# Designing a minibinder against a Mesorhizobium DUF2188 protein

The target is a DUF2188 domain-containing protein from an unclassified Mesorhizobium; the sequence here may be just one domain of it.

Target sequence: MKQLQATGTWVLERHGCRIVVNEMPGGDYRYVAKVSLPGETDSIKGKDASEVVQKALMRVEIYGATKL

The site lies mainly along a target helix, running from polar S50, E51, Q54 and K55 through L57, M58, E61 and I62 to G64, A65 and T66. The target's loop residues K67 and L68 and strand residue R14 complete it.

The binder has 86 residues and meets this site with helices 1 and 3.

Starting sequence: SVEENFERFVEIASKVKKAARARSIKMIEETMKEIEELIATIEKEIEEHPGEALDLKEDQINGLKILRAFLEKVKKEIIAERAANN

This is the structural model for those sequences.
């Protein structure tokens, strides 16, 4: 899994979904993943980039597997 | 490990999609067995390493339960469809 840039944004598009992960210096949470699914948007917050990214990816994989 | 289990999760999600599209009860049941096996693996890791990455492991189990519920729904739809055509 690629390491996030110190202050950068990480972006992935998969199954028609988009994940954007930002590092939030000075915020209550170090990392925020915004997950855009067709028809809804959600966010996942956490202090560990790997956990935030994996949770976002699981959400997208579930959508991809179940969109018939 | 959580990384290995995530790789297995992604493989299972792909099989869920394929089984549902094929409308094959056999493939659905095989995939549900893989889901149960991965849940059991993660549950064992939680017991053997209490507190280690517990939030993420619980999320992996919850995701697998969602995939399992989806396959159960598809299976019921296939059975009902076949009964209606007879």
């Amino acid at each position: 899994m690629k390491q996030l840039q110190a202050t950068g944004t990480w972006v992935l598009e998969r199954h028609g979904c988009r994940i954007v992960v930002n590092e939030m210096p000075g915020g209550d949470y170090r990392y925020v993943a915004k997950v855009s699914l067709p028809g809804e948007t959600d966010s996942i917050k956490g202090k560990d980039a790997s956990e935030v990214v994996q949770k976002a990816l699981m959400r997208v994989e579930i959508y991809g597997a179940t969109k018939l | 490990s959580v990384e290995e289990n995530f790789e297995r999760f992604v493989e299972i999600a792909s099989k869920v999609k394929k089984a549902a599209r094929a409308r094959s009860i056999k493939m659905i049941e095989e995939t549900m067995k893989e889901i149960e096996e991965l849940i059991a693996t993660i549950e064992k890791e939680i017991e053997e390493h209490p507190g280690e990455a517990l939030d993420l492991k619980e999320d992996q189990i919850n995701g697998l339960k969602i995939l399992r519920a989806f396959l159960e729904k598809v299976k019921k739809e296939i059975i009902a469809e076949r009964a209606a055509n007879n």

All structures and outcomes here are computed predictions about the interface, not measurements. Each mutant is made from the best design so far, initially the starting design, and compared with it. Below, residues belong to the binder unless marked as the target's.

## I66→V

I66, in helix 3, rests against target I62. Is I66→V a predicted gain, loss or wash?

Result: A wash. The shorter valine only grazes target I62, suggesting that this contact matters little. I66 stays.

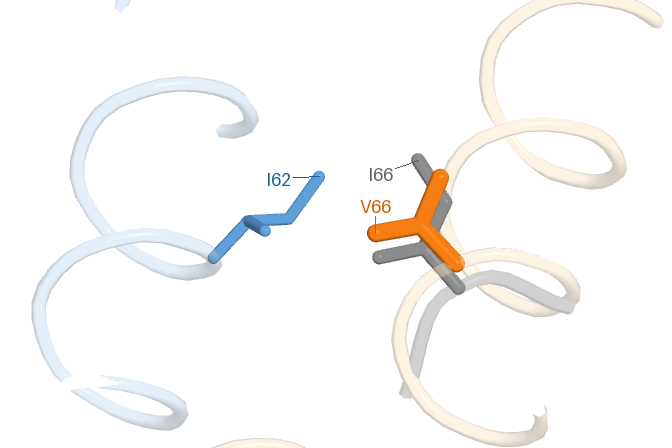
I66→V beside target I62, with the old side chain gray, the new one orange and target residues blue. The close-ups each come from a single predicted structure, whose polar contacts are dashed; the text follows the consensus of the predictions, so the two can differ.

## V10→T, A20→V and F70→I

In helix 1, V10 touches target E61 and A20 has no steady partner; F70, in helix 3, meets target T66. Where does this mutant's predicted binding stand against the best design so far?

Result: Far behind. It cannot be placed reliably on the target, so contacts cannot identify the replacement responsible.

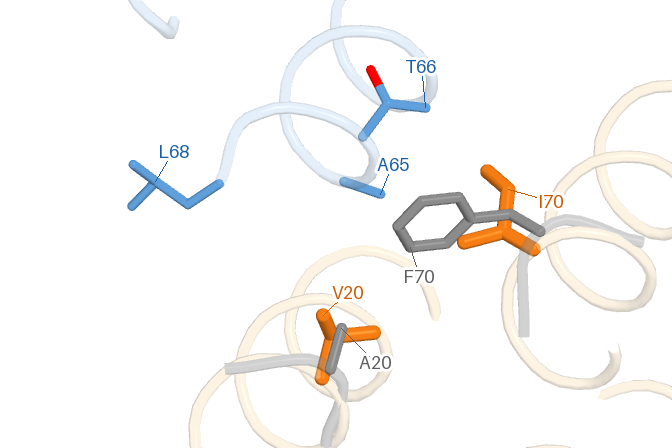
F70→I and A20→V with target A65, T66 and L68.

## A13→G and L56→T

A13, in helix 1, brushes target E61 and A65, while L56, in helix 3, lies against target E51 and Q54. Is this a predicted upgrade or downgrade?

Result: A downgrade. G13 brushes only target A65 and T56 hardly reaches leucine's partners, although F9 gains contact with target E61. Thinner packing at 56 may be the cost, but glycine can also loosen a helix.

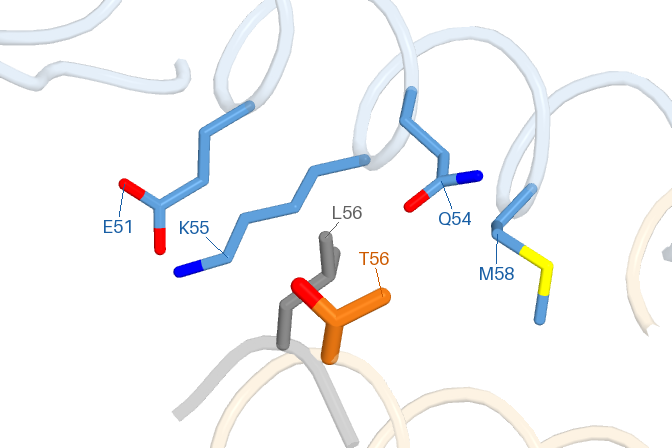
L56→T with target E51, Q54, K55 and M58.

## K17→S and L56→W

K17, in helix 1, touches target A65, and L56 meets target E51 and Q54. Would you keep this mutant or drop it?

Result: Drop it; predicted binding suffers. S17 and W56 retain those partners, so the contacts do not explain the loss. Tryptophan may be too bulky here, but its effect is not isolated.

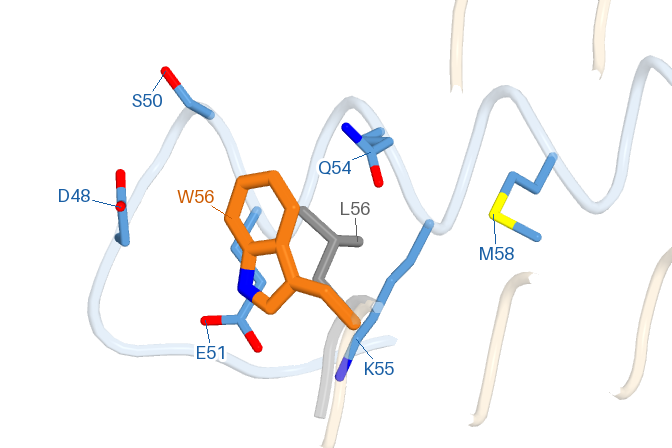
L56→W with target D48, S50, E51, Q54, K55 and M58.

## F6→V and F70→T

F6, in helix 1, covers target Q54, L57 and M58, and F70 meets target T66. Is replacing both rings a predicted gain, loss or wash?

Result: A loss. V6 reaches only target Q54, and T70 skims target A65 and T66. A13 settles against target E61, while D59 loses its packing with target K55. Shrinking both side chains this far may remove too much surface, though neither can be blamed alone.

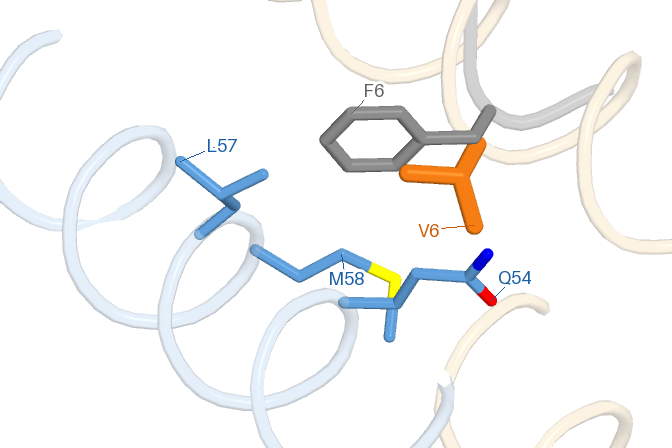
F6→V with target Q54, L57 and M58.

## K17→E and F70→L

K17 and F70 touch target A65 and T66, respectively. Where does this mutant stand in predicted binding?

Result: Far behind the best design so far. E17 shifts to target L68, and L70 meets target A65 and T66. A negative charge may be unwelcome near the exposed backbone oxygens ending the target helix, although F70→L could also contribute.

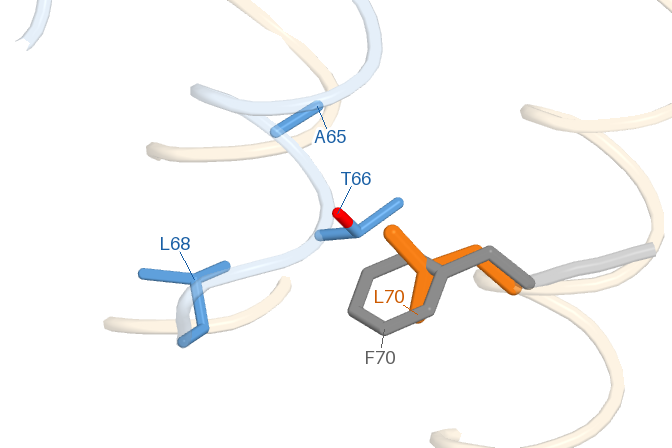
F70→L with target A65, T66 and L68.

## F9→L

F9, in helix 1, sits against target M58 and I62. Is leucine a predicted upgrade or downgrade?

Result: Neither; a sideways move. L9 keeps only target M58, while F6 loses packing with target Q54 and D59 with target K55. A smaller hydrophobic side chain seems adequate, but F9 stays.

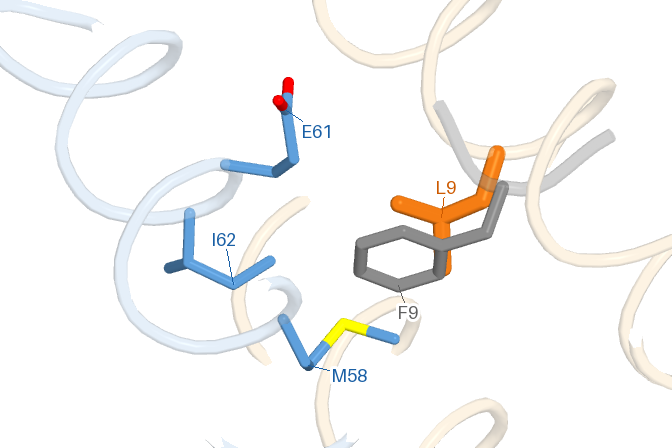
F9→L with target M58, E61 and I62.

## L56→F

L56 lies against target E51 and Q54. Would you keep a phenylalanine here or drop it?

Result: Drop it; modelled binding weakens. F56 touches target K55 instead, and D59 loses its packing there. Together with the threonine and tryptophan mutants, this suggests that leucine's size and shape suit the spot.

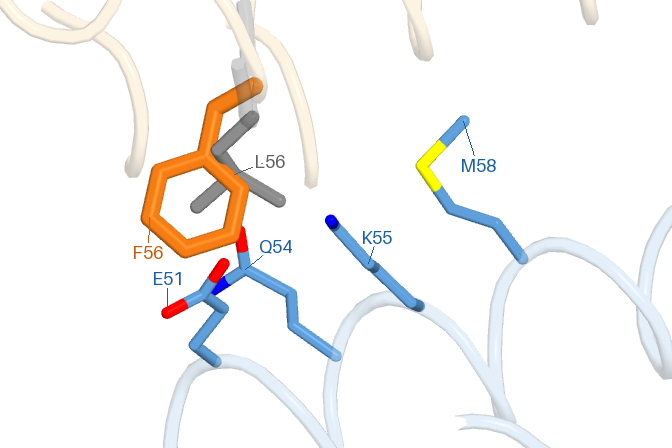
L56→F with target E51, Q54, K55 and M58.

## F6→L, R21→Y and F70→N

F6 covers target Q54, L57 and M58; R21, in helix 1, grazes target L68; F70 meets target T66. Is the prediction a gain, loss or wash?

Result: A wash, so none is adopted. L6 keeps only target Q54, Y21 has no steady partner, and N70 still meets target T66. Since V6 loses the same partners as L6, those contacts alone probably do not explain the valine mutant's loss.

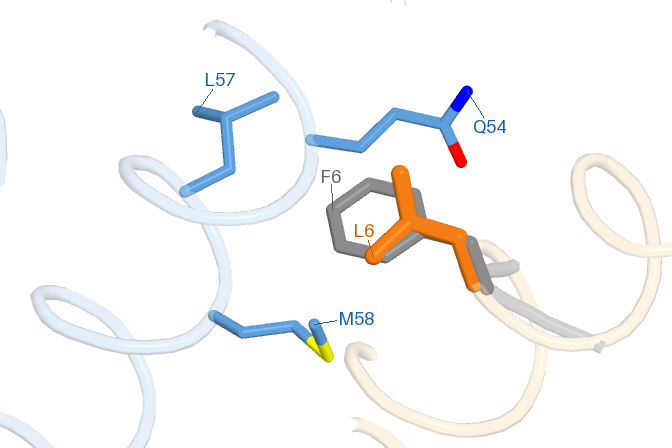
F6→L with target Q54, L57 and M58.

## K57→Y

K57, in helix 3, makes no lasting target contact. Where does K57→Y stand in predicted binding?

Result: Level with the best design so far, so K57 stays. Y57 also lacks a partner, which probably explains the tie. Elsewhere, F9 gains contact with target E61, and K17 approaches the similarly charged target K67.

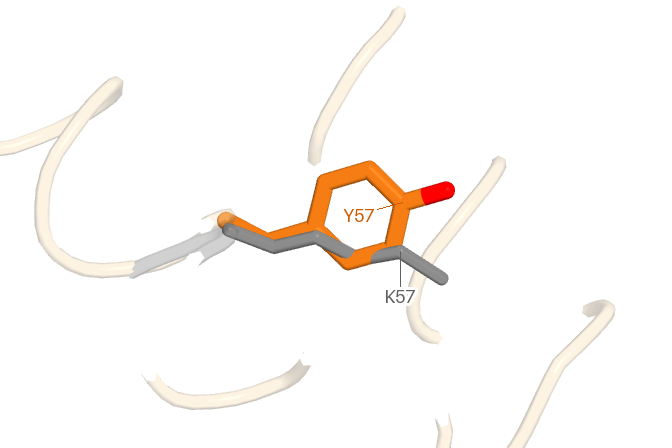
K57→Y, with no target residue close enough to draw.

## V74→Y

V74, in helix 3, has no consistent target partner. Is tyrosine a predicted upgrade or downgrade?

Result: Neither, so V74 stays. The longer Y74 reaches target L68, but this extra contact at the site's edge apparently adds little.

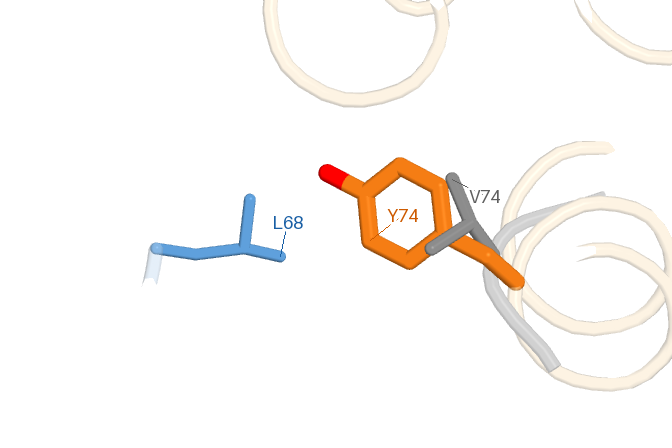
V74→Y with target L68.

## A13→G and F70→Y

A13 lightly touches target E61 and A65, and F70 rests on target T66. Would you keep this mutant or drop it?

Result: Either way; predicted binding hardly shifts, and the starting design stands. G13 brushes target A65 and Y70 retains target T66. F6 and F9 gain contact with target E61, while D59 loses packing with target K55. Glycine seems tolerable here, pointing toward L56→T as the earlier pair's problem.

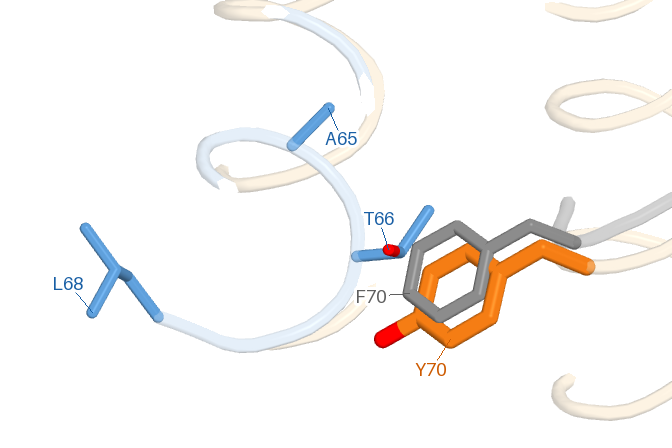
F70→Y with target A65, T66 and L68.

## F6→H and L67→K

F6 covers target Q54, L57 and M58, while L67, in helix 3, meets target I62. Is this a predicted gain, loss or wash?

Result: A large loss, with no dependable bound arrangement. Both replacements bring polar groups toward hydrophobic target surface. Burying lysine's charge could be especially costly, though the effects cannot be separated.

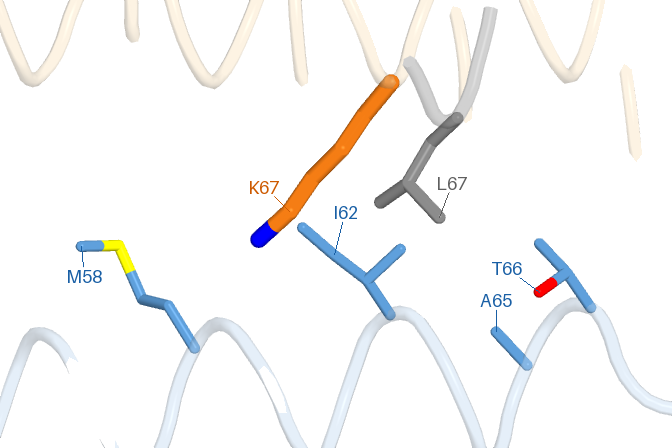
L67→K overlaid on the earlier design's pose, with target M58, I62, A65 and T66.

## E34→D

E34, in helix 2, has no steady contact with the target. Where does E34→D stand in predicted binding?

Result: Level with the best design so far, so E34 stays. Aspartate keeps the charge and likewise finds no partner, so the interface probably feels little difference.

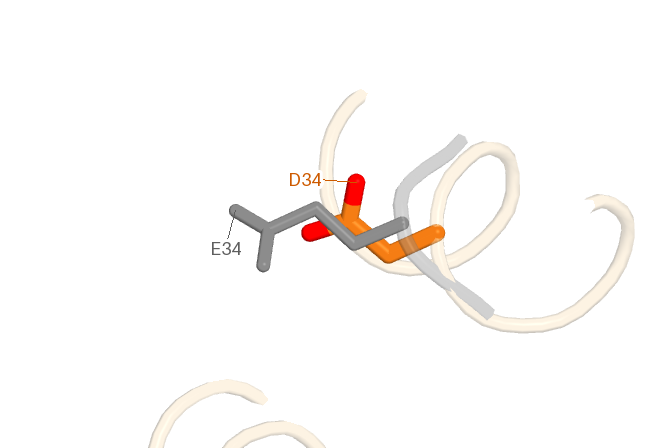
E34→D, with no target residue close enough to draw.

## V10→I

V10 rests against target E61. Is isoleucine a predicted upgrade or downgrade?

Result: An upgrade, and this becomes the best design so far. I10 touches the same residue. Its extra carbon may fit more snugly along the nonpolar stem of the target's glutamate, improving an existing contact.

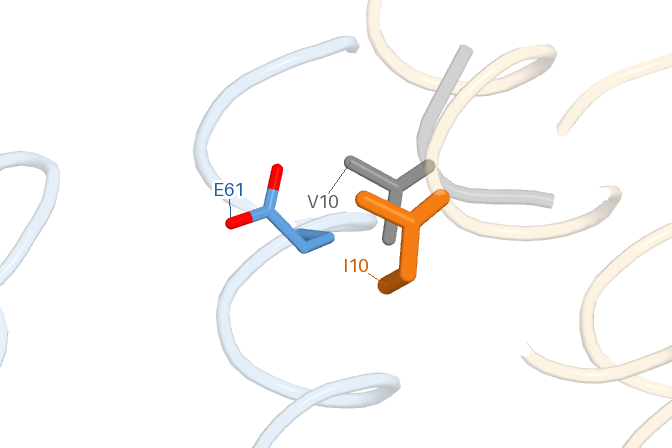
V10→I with target E61.

## E3→N, F6→M and K17→N

All three sit in helix 1. E3 has no steady partner, F6 covers target Q54, L57 and M58, and K17 touches target A65. Would you keep this mutant or drop it?

Result: Keep it; predicted binding improves, and all three replacements join I10. N3 hydrogen-bonds to target Q54, and flexible M6 retains the ring's partners. N17 still touches target A65 and hydrogen-bonds to the backbone of target G64, A65 and K67.

R21 now hydrogen-bonds to the backbone of target K67 and rests on target L68, while A13 settles against target E61. L56 loses packing with target K55, and D59 with target M58. The new hydrogen bonds plausibly secure both ends of the site, but no single replacement can take the credit.

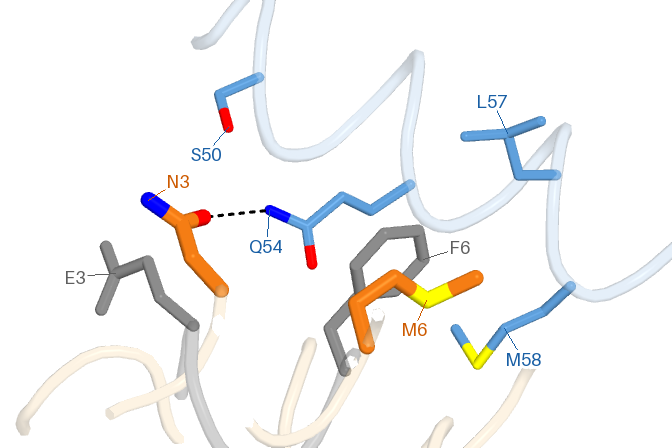
F6→M and E3→N with target S50, Q54, L57 and M58.

## Q60→R and A69→D

In helix 3, Q60 lies against target M58, and A69 has no lasting contact. Is this a predicted gain, loss or wash?

Result: A gain, and both are carried forward. R60 keeps target M58 and hydrogen-bonds to target Q54; D69 finds no partner. D59 gains packing with target K55 and M58 but loses its salt bridge to that lysine, and I66 loses its packing with target I62. Arginine's long stem and polar tip may suit this mixed surface, although its effect is not isolated.

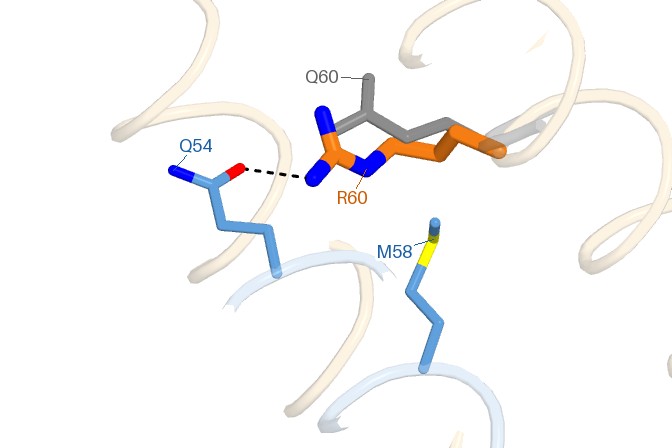
Q60→R with target Q54 and M58.

## F9→R, N17→M and D59→Y

F9 now covers target M58, E61 and I62. N17 touches target A65 and bonds to the backbone of target G64, A65 and K67. D59, in helix 3, meets target K55 and M58. Where does this mutant stand in predicted binding?

Result: Far behind the best design so far, with no trustworthy placement on the target. Possible causes include arginine's charge on hydrophobic surface, methionine's inability to replace asparagine's hydrogen bonds, and tyrosine's bulk.

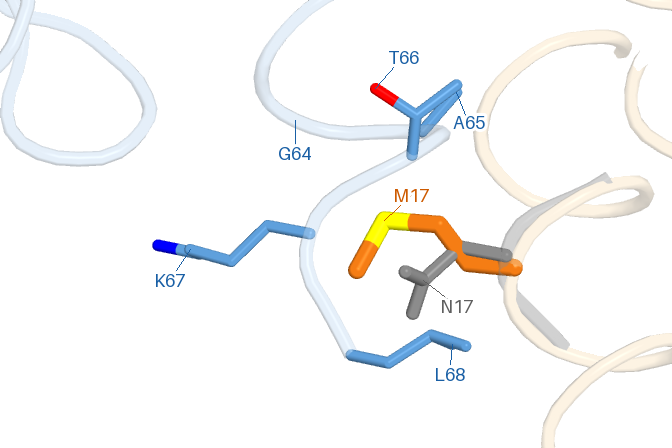
N17→M overlaid on the earlier design's pose, with target G64, A65, T66, K67 and L68.

## F9→S, R21→E and L67→M

F9 covers target M58, E61 and I62; R21 engages target L68 and the backbone of target K67; L67 meets target I62. Is this a predicted upgrade or downgrade?

Result: A large downgrade, and the bound arrangement is uncertain. Serine may leave the hydrophobic patch uncovered, and glutamate may forfeit arginine's hydrogen bond. Methionine's share is unknown.

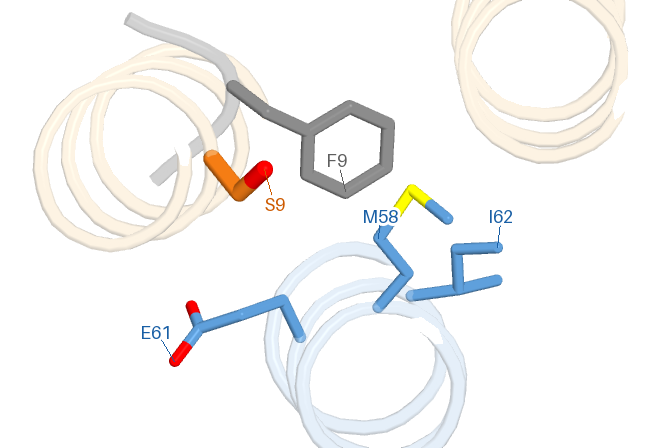
F9→S overlaid on the earlier design's pose, with target M58, E61 and I62.

## What this target wants from a binder

The overall best design carries E3→N, F6→M, V10→I, K17→N, Q60→R and A69→D. It is predicted to bind far better than the start, with a confidently modelled interface.

Final sequence: SVNENMERFIEIASKVNKAARARSIKMIEETMKEIEELIATIEKEIEEHPGEALDLKEDRINGLKILRDFLEKVKKEIIAERAANN

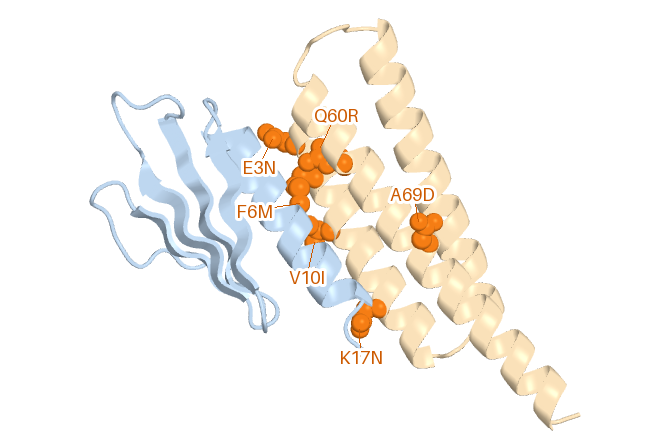
The final complex, with the target pale blue, the binder pale orange and side chains that differ from the start as orange spheres.

The predictions favor hydrophobic cover over target L57, M58 and I62, supplied by M6, F9 and L67, with leucine also tolerated at 9. Against target E61 they favor isoleucine at 10, the only improvement traced to a single replacement. Against target E51 and Q54, they favor leucine at 56.

Around this center, they favor hydrogen-bonding side chains: N3 and R60 for target Q54, and N17 and R21 for the backbone where the target helix ends. That support comes from combined replacements. Position 70 appears not to require a ring, and the replacements tried at 34, 57, 66 and 74 make little difference.

The predictions argue against aromatic residues, and probably threonine, at 56. Less certainly, because other replacements accompany them, they also disfavor polar or charged residues at 9, 10 and 67, and glutamate at 17 or 21.